Side-chain substitutions in a minibinder against molybdenum cofactor biosynthesis protein B

An exposed strand edge poses a mixed chemical problem: its backbone groups need hydrogen-bond partners, while the side chains around it range from aliphatic to charged. The site considered here, on bacterial molybdenum cofactor biosynthesis protein B, is such an edge, bordered by helices and loops. All structures and effects on binding are computed estimates, and none has been tested by experiment.

Target sequence: MKAAVLTLSDKGARGEREDGSGPALQNWLAAHEVAIVKSAIVADEHEEIVSILKEWADSGGVDLILTTGGTGVSPRDVTPEATMAVLDRVIPGFGEVMRARSLEKTPHAMISRAIAGIRGRSLIINLPGSPKGAVENIEAVWPAVPHAVEKIQGSTRDCAAPPR

Starting 69-residue minibinder: QKKKLKVTSELYDKKTKKLLAKEVLEFPASKFNPTYQMLKSIGLENVGSYEFIRISKGTINKTRFELIN

This is the structural model for those sequences.
């Protein structure tokens, strides 16, 4: 499985803030033996987010796209809208699980607008912008991710088969 | 044994997609090099396939990596 990590940060894109969440996700993915083929830092601009998500999903070389940042209710938070604009299909269960698990830790999870879905052969998942939040959320949904990617790409393997 | 990190950085105009600048740097692959440590954590077998992108107002910067002797 090949993954890409996209950080949405106005200050990060200008070089004015060190990205903490992108590297945290990259380390987590590497510890789970996921190949990381691309990463980027992009401003919280709808058109720029749409453009890079399309480029990565349509390339054929990226199976999983994780975004971090821009999922709250700030006027600059547009990641879910940009993601919705590129998705073929939404997978509501990822957002539901991420919010449910985050609510166990903080009521602030109520204002998360994170979504997940499918474009072409790629699974796209929005994650919170903090290093801790991003890792906790991908960890919460990870049990379904490898299987979801296989199914998105047309695998006929029985998903109920026991793990080895 | 691979002991150097070759870093290629290309700067593009966001609107026209024209290449504005290209820089190639080489430096030691060592534990004191933060770029090498990041690549090591990702997996050294993936270094040549890995691309870092920064999109700013007006420009796109693409950075690629290769381990060499």
């Amino acid at each position: 499985m090949k993954a890409a990590v996209l950080t949405l940060s106005d200050k990060g894109a200008r070089g004015e803030r060190e990205d903490g969440s992108g590297p945290a996700l990259q380390n987590w993915l590497a510890a789970h033996e996921v190949a990381i083929v691309k990463s980027a830092i992009v401003a919280d601009e709808h058109e720029e987010i749409v453009s890079i998500l399309k480029e990565w999903a349509d390339s054929g070389g990226v199976d999983l796209i994780l975004t971090t940042g821009g999922t709250g209710v700030s006027p600059r938070d547009v990641t879910p809208e940009a993601t919705m604009a590129v998705l073929d299909r939404v997978i509501p269960g990822f957002g539901e699980v991420m919010r449910a698990r985050s609510l166990e830790k903080t009521p602030h999870a109520m204002i998360s607008r994170a979504i997940a879905g499918i474009r072409g052969r790629s699974l796209i998942i929005n994650l919170p912008g903090s290093p801790k939040g991003a890792v906790e959320n991908i960890e919460a949904v990870w049990p379904a991710v490898p299987h979801a990617v296989e199914k998105i790409q047309g695998s006929t393997r029985d998903c109920a088969a026991p793990p080895r | 044994q691979k002991k150097k990190l070759k870093v290629t950085s290309e700067l593009y105009d966001k609107k026209t997609k024209k290449l504005l600048a290209k820089e190639v740097l080489e430096f030691p692959a060592s534990k004191f090099n933060p770029t090498y440590q990041m690549l090591k954590s990702i997996g050294l077998e993936n270094v040549g396939s890995y691309e870092f992108i920064r999109i700013s107002k007006g420009t796109i910067n693409k950075t690629r990596f290769e381990l060499i002797n």

In the starting model, the binder's third strand pairs with the backbone of target Val37, Ser39 and Ile41, and its first helix lies against target Asn27 and Ile36. Each trial makes one substitution in the reference, meaning the best design so far, and is compared with it.

Trial 1 makes p.Phe52Leu in the binder's third strand, where the phenyl ring rests on target Ser39 and Ile41. The binder bearing it is predicted to underperform the reference. No reliable bound arrangement emerges, so the reason is uncertain, but leucine may cover this stretch of strand less well than a flat ring.

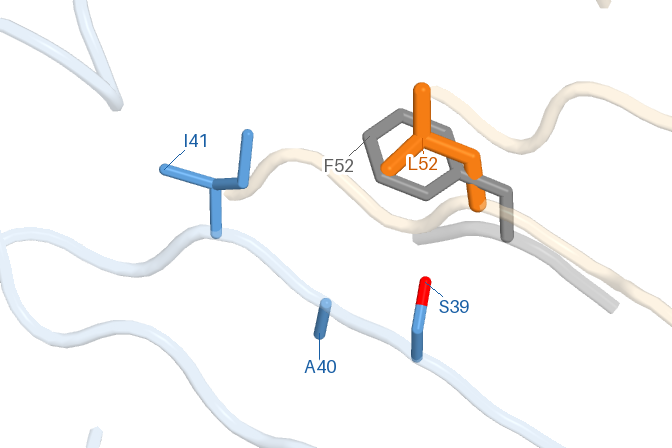
Binder p.Phe52Leu, with the old side chain in gray, the new one in orange, and target Ser39, Ala40 and Ile41 in blue. Here and below, any dashes link polar atoms that lie close in one sampled model; the description keeps to bonds found in a majority of the models.

Trial 2 makes p.Ser41Leu in the first helix, replacing a serine that hydrogen-bonds to target Asn27. Per the model, binding moves sharply upward, and this variant becomes the reference. The leucine only grazes target Asn27 and Ala30, but binder Ile42 gains a backbone hydrogen bond with target Ile36, and binder Val47 settles against target Lys2 and Ala35. The benefit probably comes from better seating of the helix and the following loop.

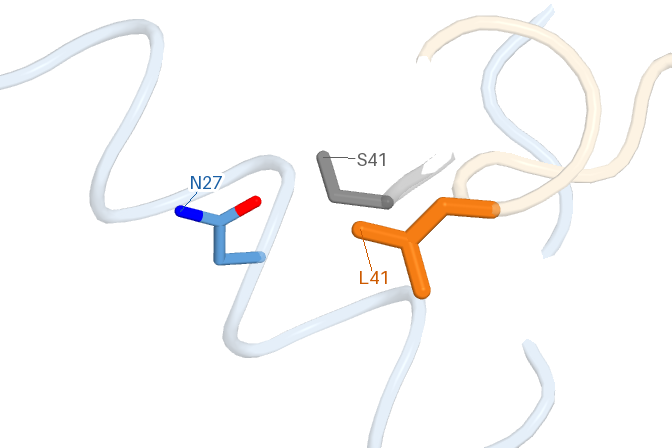
Binder p.Ser41Leu beside target Asn27.

Trial 3 introduces p.Arg54Met in the third strand, where arginine hydrogen-bonds to the backbone of target Gly12. In silico, affinity declines steeply relative to the reference. The variant cannot be placed on the target with confidence. Methionine is long and flexible but has no side-chain donor, which suggests that the polar tip of arginine matters.

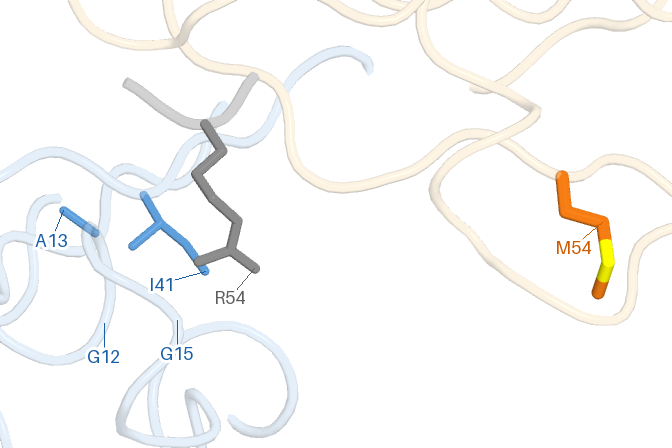
Binder p.Arg54Met, laid onto the reference pose, with target Gly12, Ala13, Gly15 and Ile41.

Trial 4 tests p.Ser49Gly, at a third-strand serine that just brushes target Val37. The binder bearing it is predicted to perform like the reference, which is retained. Glycine makes the same marginal contact, so the hydroxyl appears to contribute little.

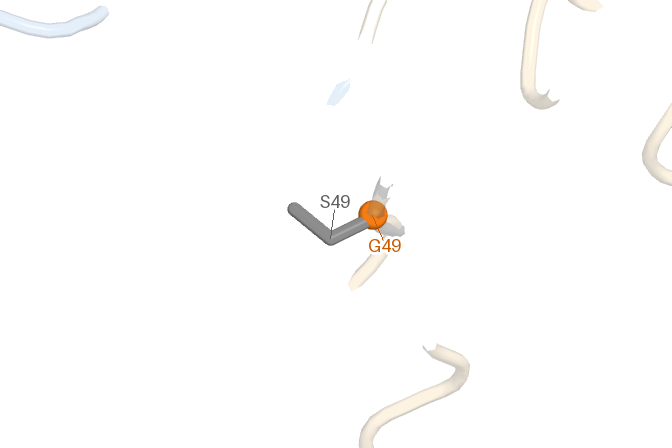
Binder p.Ser49Gly, with no target residue close enough to be drawn.

Trial 5 makes p.Ile42Leu in the first helix, where isoleucine meets target Ile36 through packing and a backbone hydrogen bond. Modeled binding moves neither up nor down, and the reference stands. Leucine preserves both interactions and also reaches target Gln26. An aliphatic side chain of equal size seems to serve equally well.

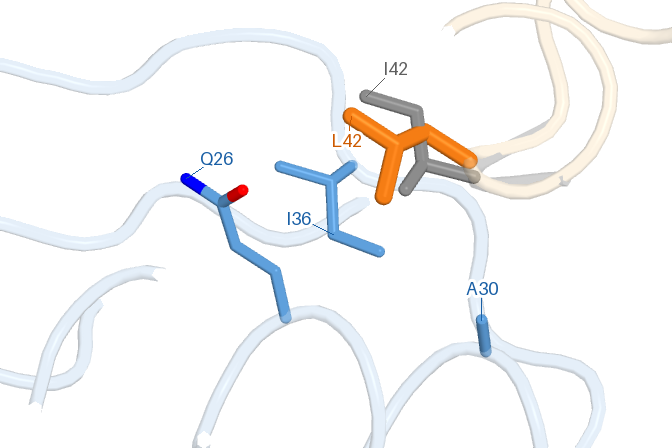
Binder p.Ile42Leu with target Gln26, Ala30 and Ile36.

Trial 6 applies p.Ile42Val to the same partner of target Ile36. The variant's computed affinity falls far below that of the reference. Valine keeps the packing and the backbone bond, but binder Val47 loses contact with target Lys2 and Ala35. The bulk of binder residue 42 may help position the neighboring loop.

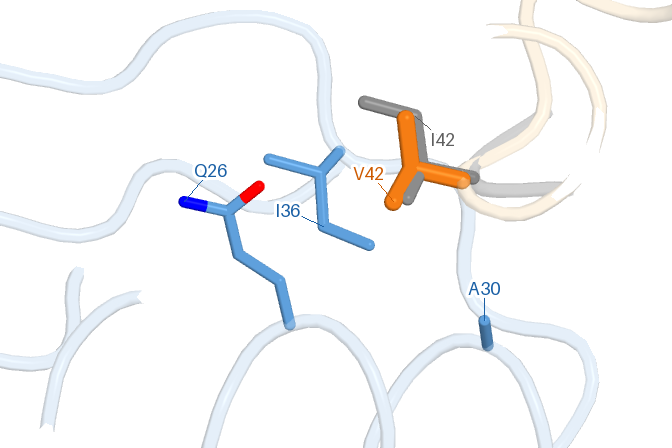
Binder p.Ile42Val with target Gln26, Ala30 and Ile36.

Trial 7 introduces p.Ser49Met at the serine that lies at the fringe of target Val37. The resulting binder is predicted to underperform the reference. Methionine engages that valine no more closely, and binder Val47 comes away from target Lys2 and Ala35. A longer side chain here may disturb the adjoining loop while offering nothing in return.

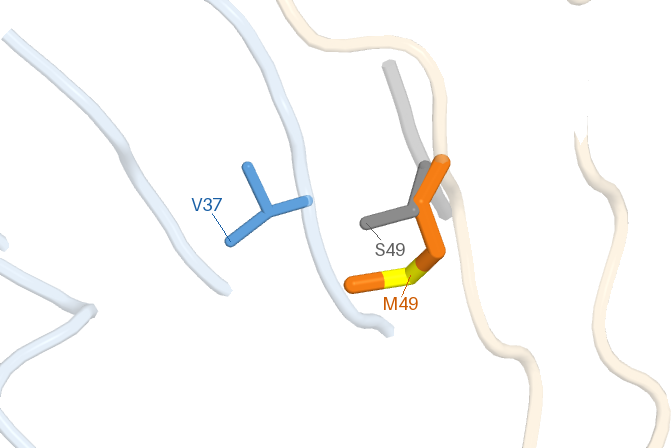
Binder p.Ser49Met beside target Val37.

Trial 8 makes p.Arg54Ile, exchanging the hydrogen-bond partner of target Gly12 for a branched hydrocarbon. Per the model, binding moves far downward from the reference, and no dependable complex is obtained. Isoleucine generally suits strands, but that preference apparently cannot replace a bond to the target backbone.

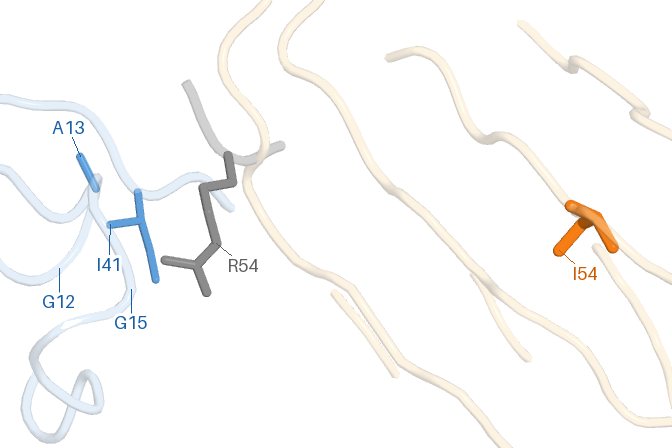
Binder p.Arg54Ile, superposed on the reference pose, with target Gly12, Ala13, Gly15 and Ile41.

Trial 9 tests p.Arg54Pro at the same arginine, which reaches from the strand to target Gly12. In silico, affinity drops greatly relative to the reference, and the binding geometry is left unresolved. Proline lacks both a side-chain donor and a backbone NH, so it may distort the strand as well as remove the bond.

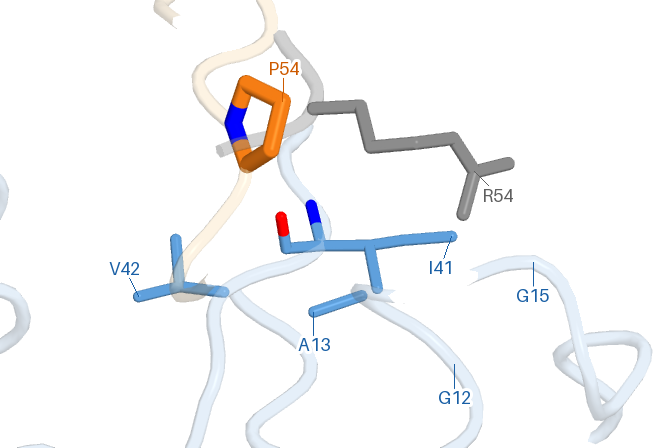
Binder p.Arg54Pro, laid onto the reference pose, with target Gly12, Ala13, Gly15, Ile41 and Val42.

Trial 10 makes p.Val47Leu in the loop before the third strand, where valine nestles among target Lys2, Ala35 and Val37. The binder bearing it is predicted to fall well short of the reference. Leucine still touches target Ala35 and Val37 but loses Lys2, suggesting a niche better shaped for the compact valine. A close approach of like charges, binder Glu51 and target Glu55, also disappears without offsetting the loss.

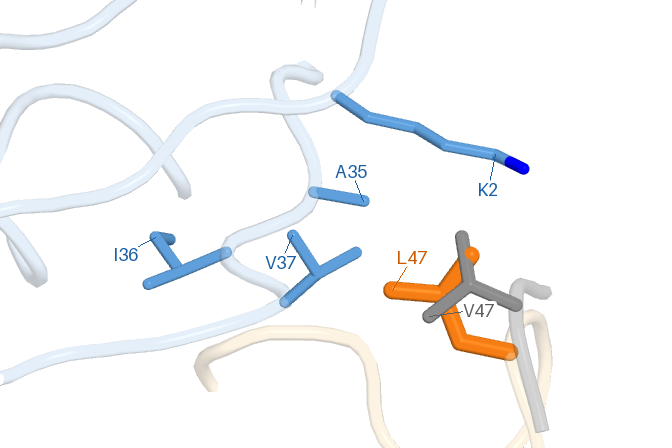
Binder p.Val47Leu with target Lys2, Ala35, Ile36 and Val37.

Trial 11 introduces p.Arg54Asn, placing a neutral polar residue where arginine bonds to target Gly12. Modeled binding moves steeply downward from the reference. Asparagine only skims target Gly12, Ala13 and Ile41, and binder Ser56 loses its hydrogen bond to the backbone of target Ala13. Together with the other replacements here, this implies that the position needs both reach and a donor, and perhaps positive charge.

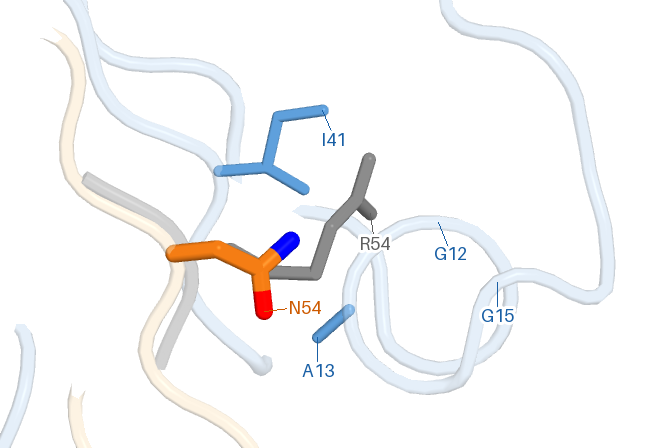
Binder p.Arg54Asn with target Gly12, Ala13, Gly15 and Ile41.

Trial 12 makes p.Lys14Arg at a loop lysine that forms a salt bridge with target Glu48. The variant's computed affinity is much lower than that of the reference. Arginine retains the salt bridge and adds packing against the same glutamate, so the contacts do not explain the result.

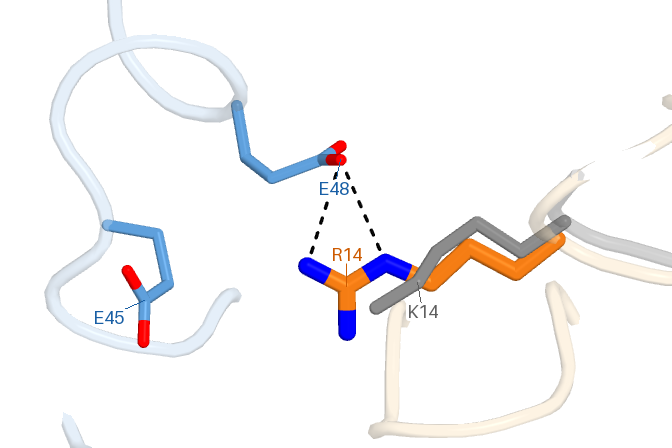
Binder p.Lys14Arg with target Glu45 and Glu48.

Trial 13 tests p.Phe52Trp, at a ring that now covers target Ser39, Ala40 and Ile41. This binder is predicted to underperform the reference. Tryptophan keeps only the contact with target Ser39, binder Val47 leaves target Lys2 and Ala35, and binder Glu51 is no longer near target Glu55. The larger ring may displace the strand. Given the leucine result, phenylalanine seems the closest match in size and shape.

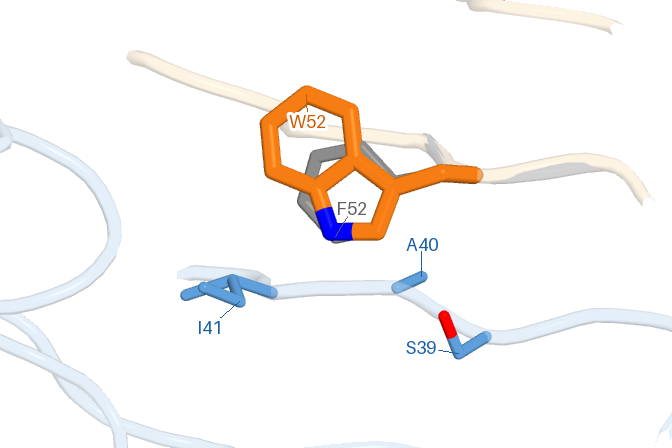
Binder p.Phe52Trp with target Ser39, Ala40 and Ile41.

Trial 14 makes p.Asn33Ile in the loop before the first helix, at a residue with no persistent target contact. Per the model, binding moves far downward from the reference. Isoleucine has no lasting contact either, yet binder Ile42 loses its packing and backbone bond with target Ile36, and binder Val47 loses target Ala35. Asparagine often stabilizes turns and helix starts, so it may be positioning the helix from a distance.

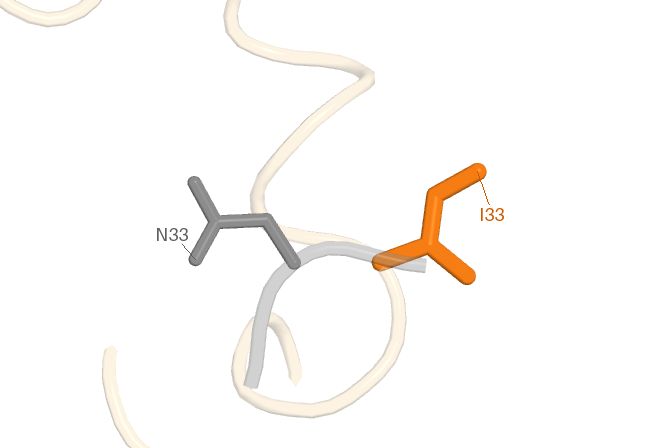
Binder p.Asn33Ile, with no target residue near enough to be drawn.

Trial 15 introduces p.Glu51Lys in the third strand. The glutamate pairs through its backbone with target Val37 and Ser39, forms a salt bridge with target Lys38, and lies near the like charge of target Glu55. In silico, affinity declines severely relative to the reference, with no trustworthy placement of the binder. Repulsion from target Lys38 plausibly outweighs any new attraction to target Glu55.

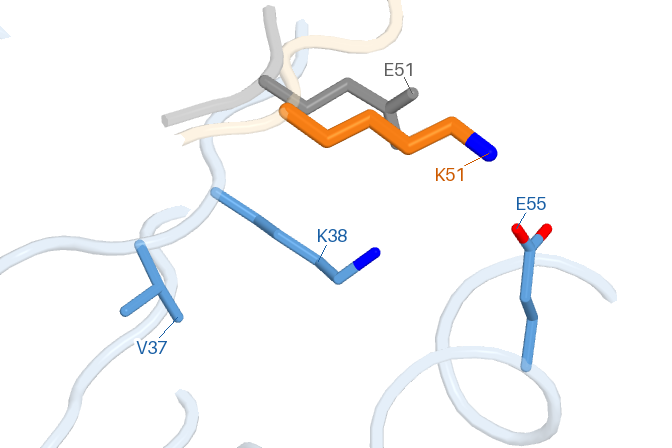
Binder p.Glu51Lys, superposed on the reference pose, with target Val37, Lys38 and Glu55.

Trial 16 makes p.Tyr50Arg at a third-strand tyrosine that lies along target Ile36 through Ser39 and hydrogen-bonds to that serine. The binder bearing it is predicted to perform far worse than the reference. Its contacts cannot be assigned reliably. Arginine probably fails to replace the broad ring surface, and its charge may be unfavorable near target Lys38.

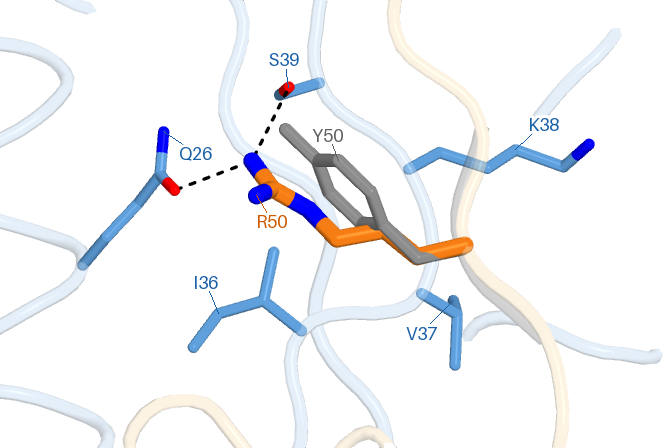
Binder p.Tyr50Arg with target Gln26, Ile36, Val37, Lys38 and Ser39.

Trial 17 tests p.Ile53Val, at a third-strand residue that pairs with the backbone of target Ser39 and Ile41 and leans on target Ala40. Modeled binding is essentially unchanged, and the reference is kept. Valine preserves the backbone bonds but gives up the alanine contact, suggesting that strand pairing is this position's main contribution.

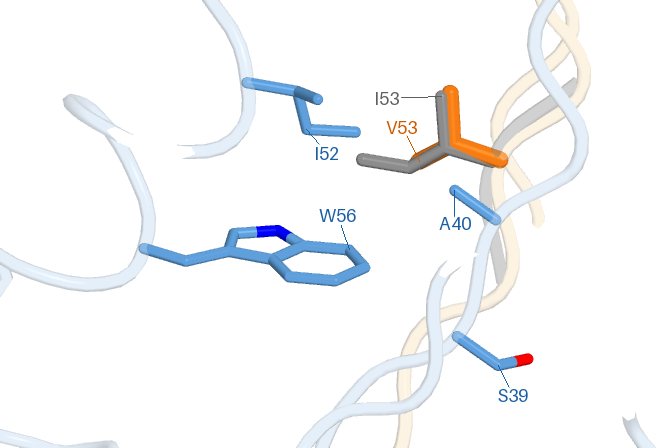
Binder p.Ile53Val with target Ser39, Ala40, Ile52 and Trp56.

Trial 18 makes p.Met38Tyr in the first helix, where methionine has no consistent contact with the target. In silico, affinity improves over the reference, and the substitution is carried forward. Tyrosine forms a hydrogen bond with target Gln26. Its rigid ring likely holds the hydroxyl within reach of that amide, adding a polar link between the binder and target helices.

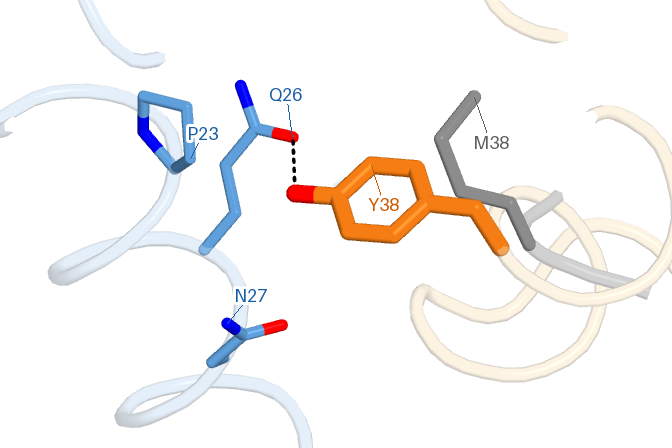
Binder p.Met38Tyr with target Pro23, Gln26 and Asn27.

Trial 19 repeats p.Ile42Leu in the new reference, where isoleucine still packs against target Ile36 and bonds to its backbone. The binder bearing it is predicted to perform like the reference, so isoleucine stays. Leucine retains both interactions and touches target Gln26, while binder Leu41 gains packing against target Ala30. As before, the added contacts bring no evident advantage, perhaps because either isomer fills the space adequately.

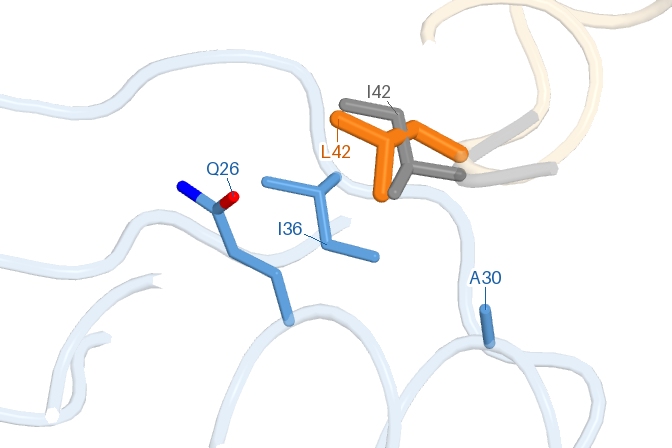
Binder p.Ile42Leu with target Gln26, Ala30 and Ile36.

The best design overall carries p.Met38Tyr/p.Ser41Leu. It is predicted to bind far better than the starting design, and its interface is modeled with confidence.

Final sequence: QKKKLKVTSELYDKKTKKLLAKEVLEFPASKFNPTYQYLKLIGLENVGSYEFIRISKGTINKTRFELIN

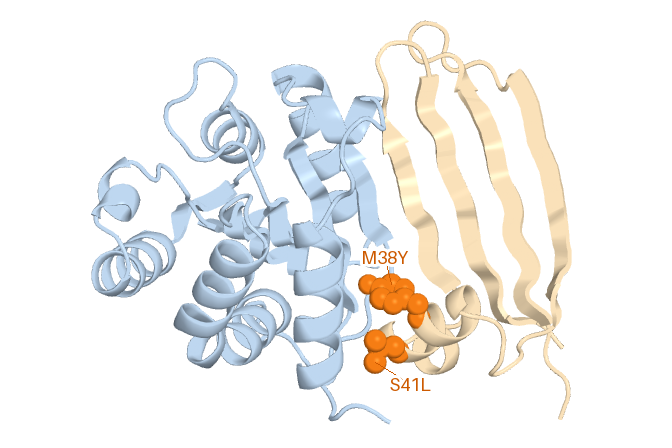
The whole final complex, with the target in pale blue, the binder in pale orange, and the side chains that differ from the start as orange spheres.

The predictions favor a binder that pairs with the target's strand edge through the backbone of binder residues 51, 53 and 55. Along that binder strand, they favor tyrosine at 50 and phenylalanine at 52 for packing, glutamate at 51 opposite target Lys38, and arginine at 54 to reach the backbone of target Gly12. On the flanks, the preferred binder residues are leucine at 41, a hydrogen-bonding tyrosine at 38, isoleucine or leucine at 42, a compact valine at 47, and lysine at 14 facing target Glu48. Binder position 49 accepts serine or glycine, and 53 accepts isoleucine or valine.

In the binder, the predictions disfavor nonpolar or shorter replacements for Arg54, positive charge at 50 or 51, resizing Phe52, shrinking Ile42, enlarging Val47 or Ser49, and arginine at 14. They also favor keeping binder Asn33, which appears to support the interface from outside it.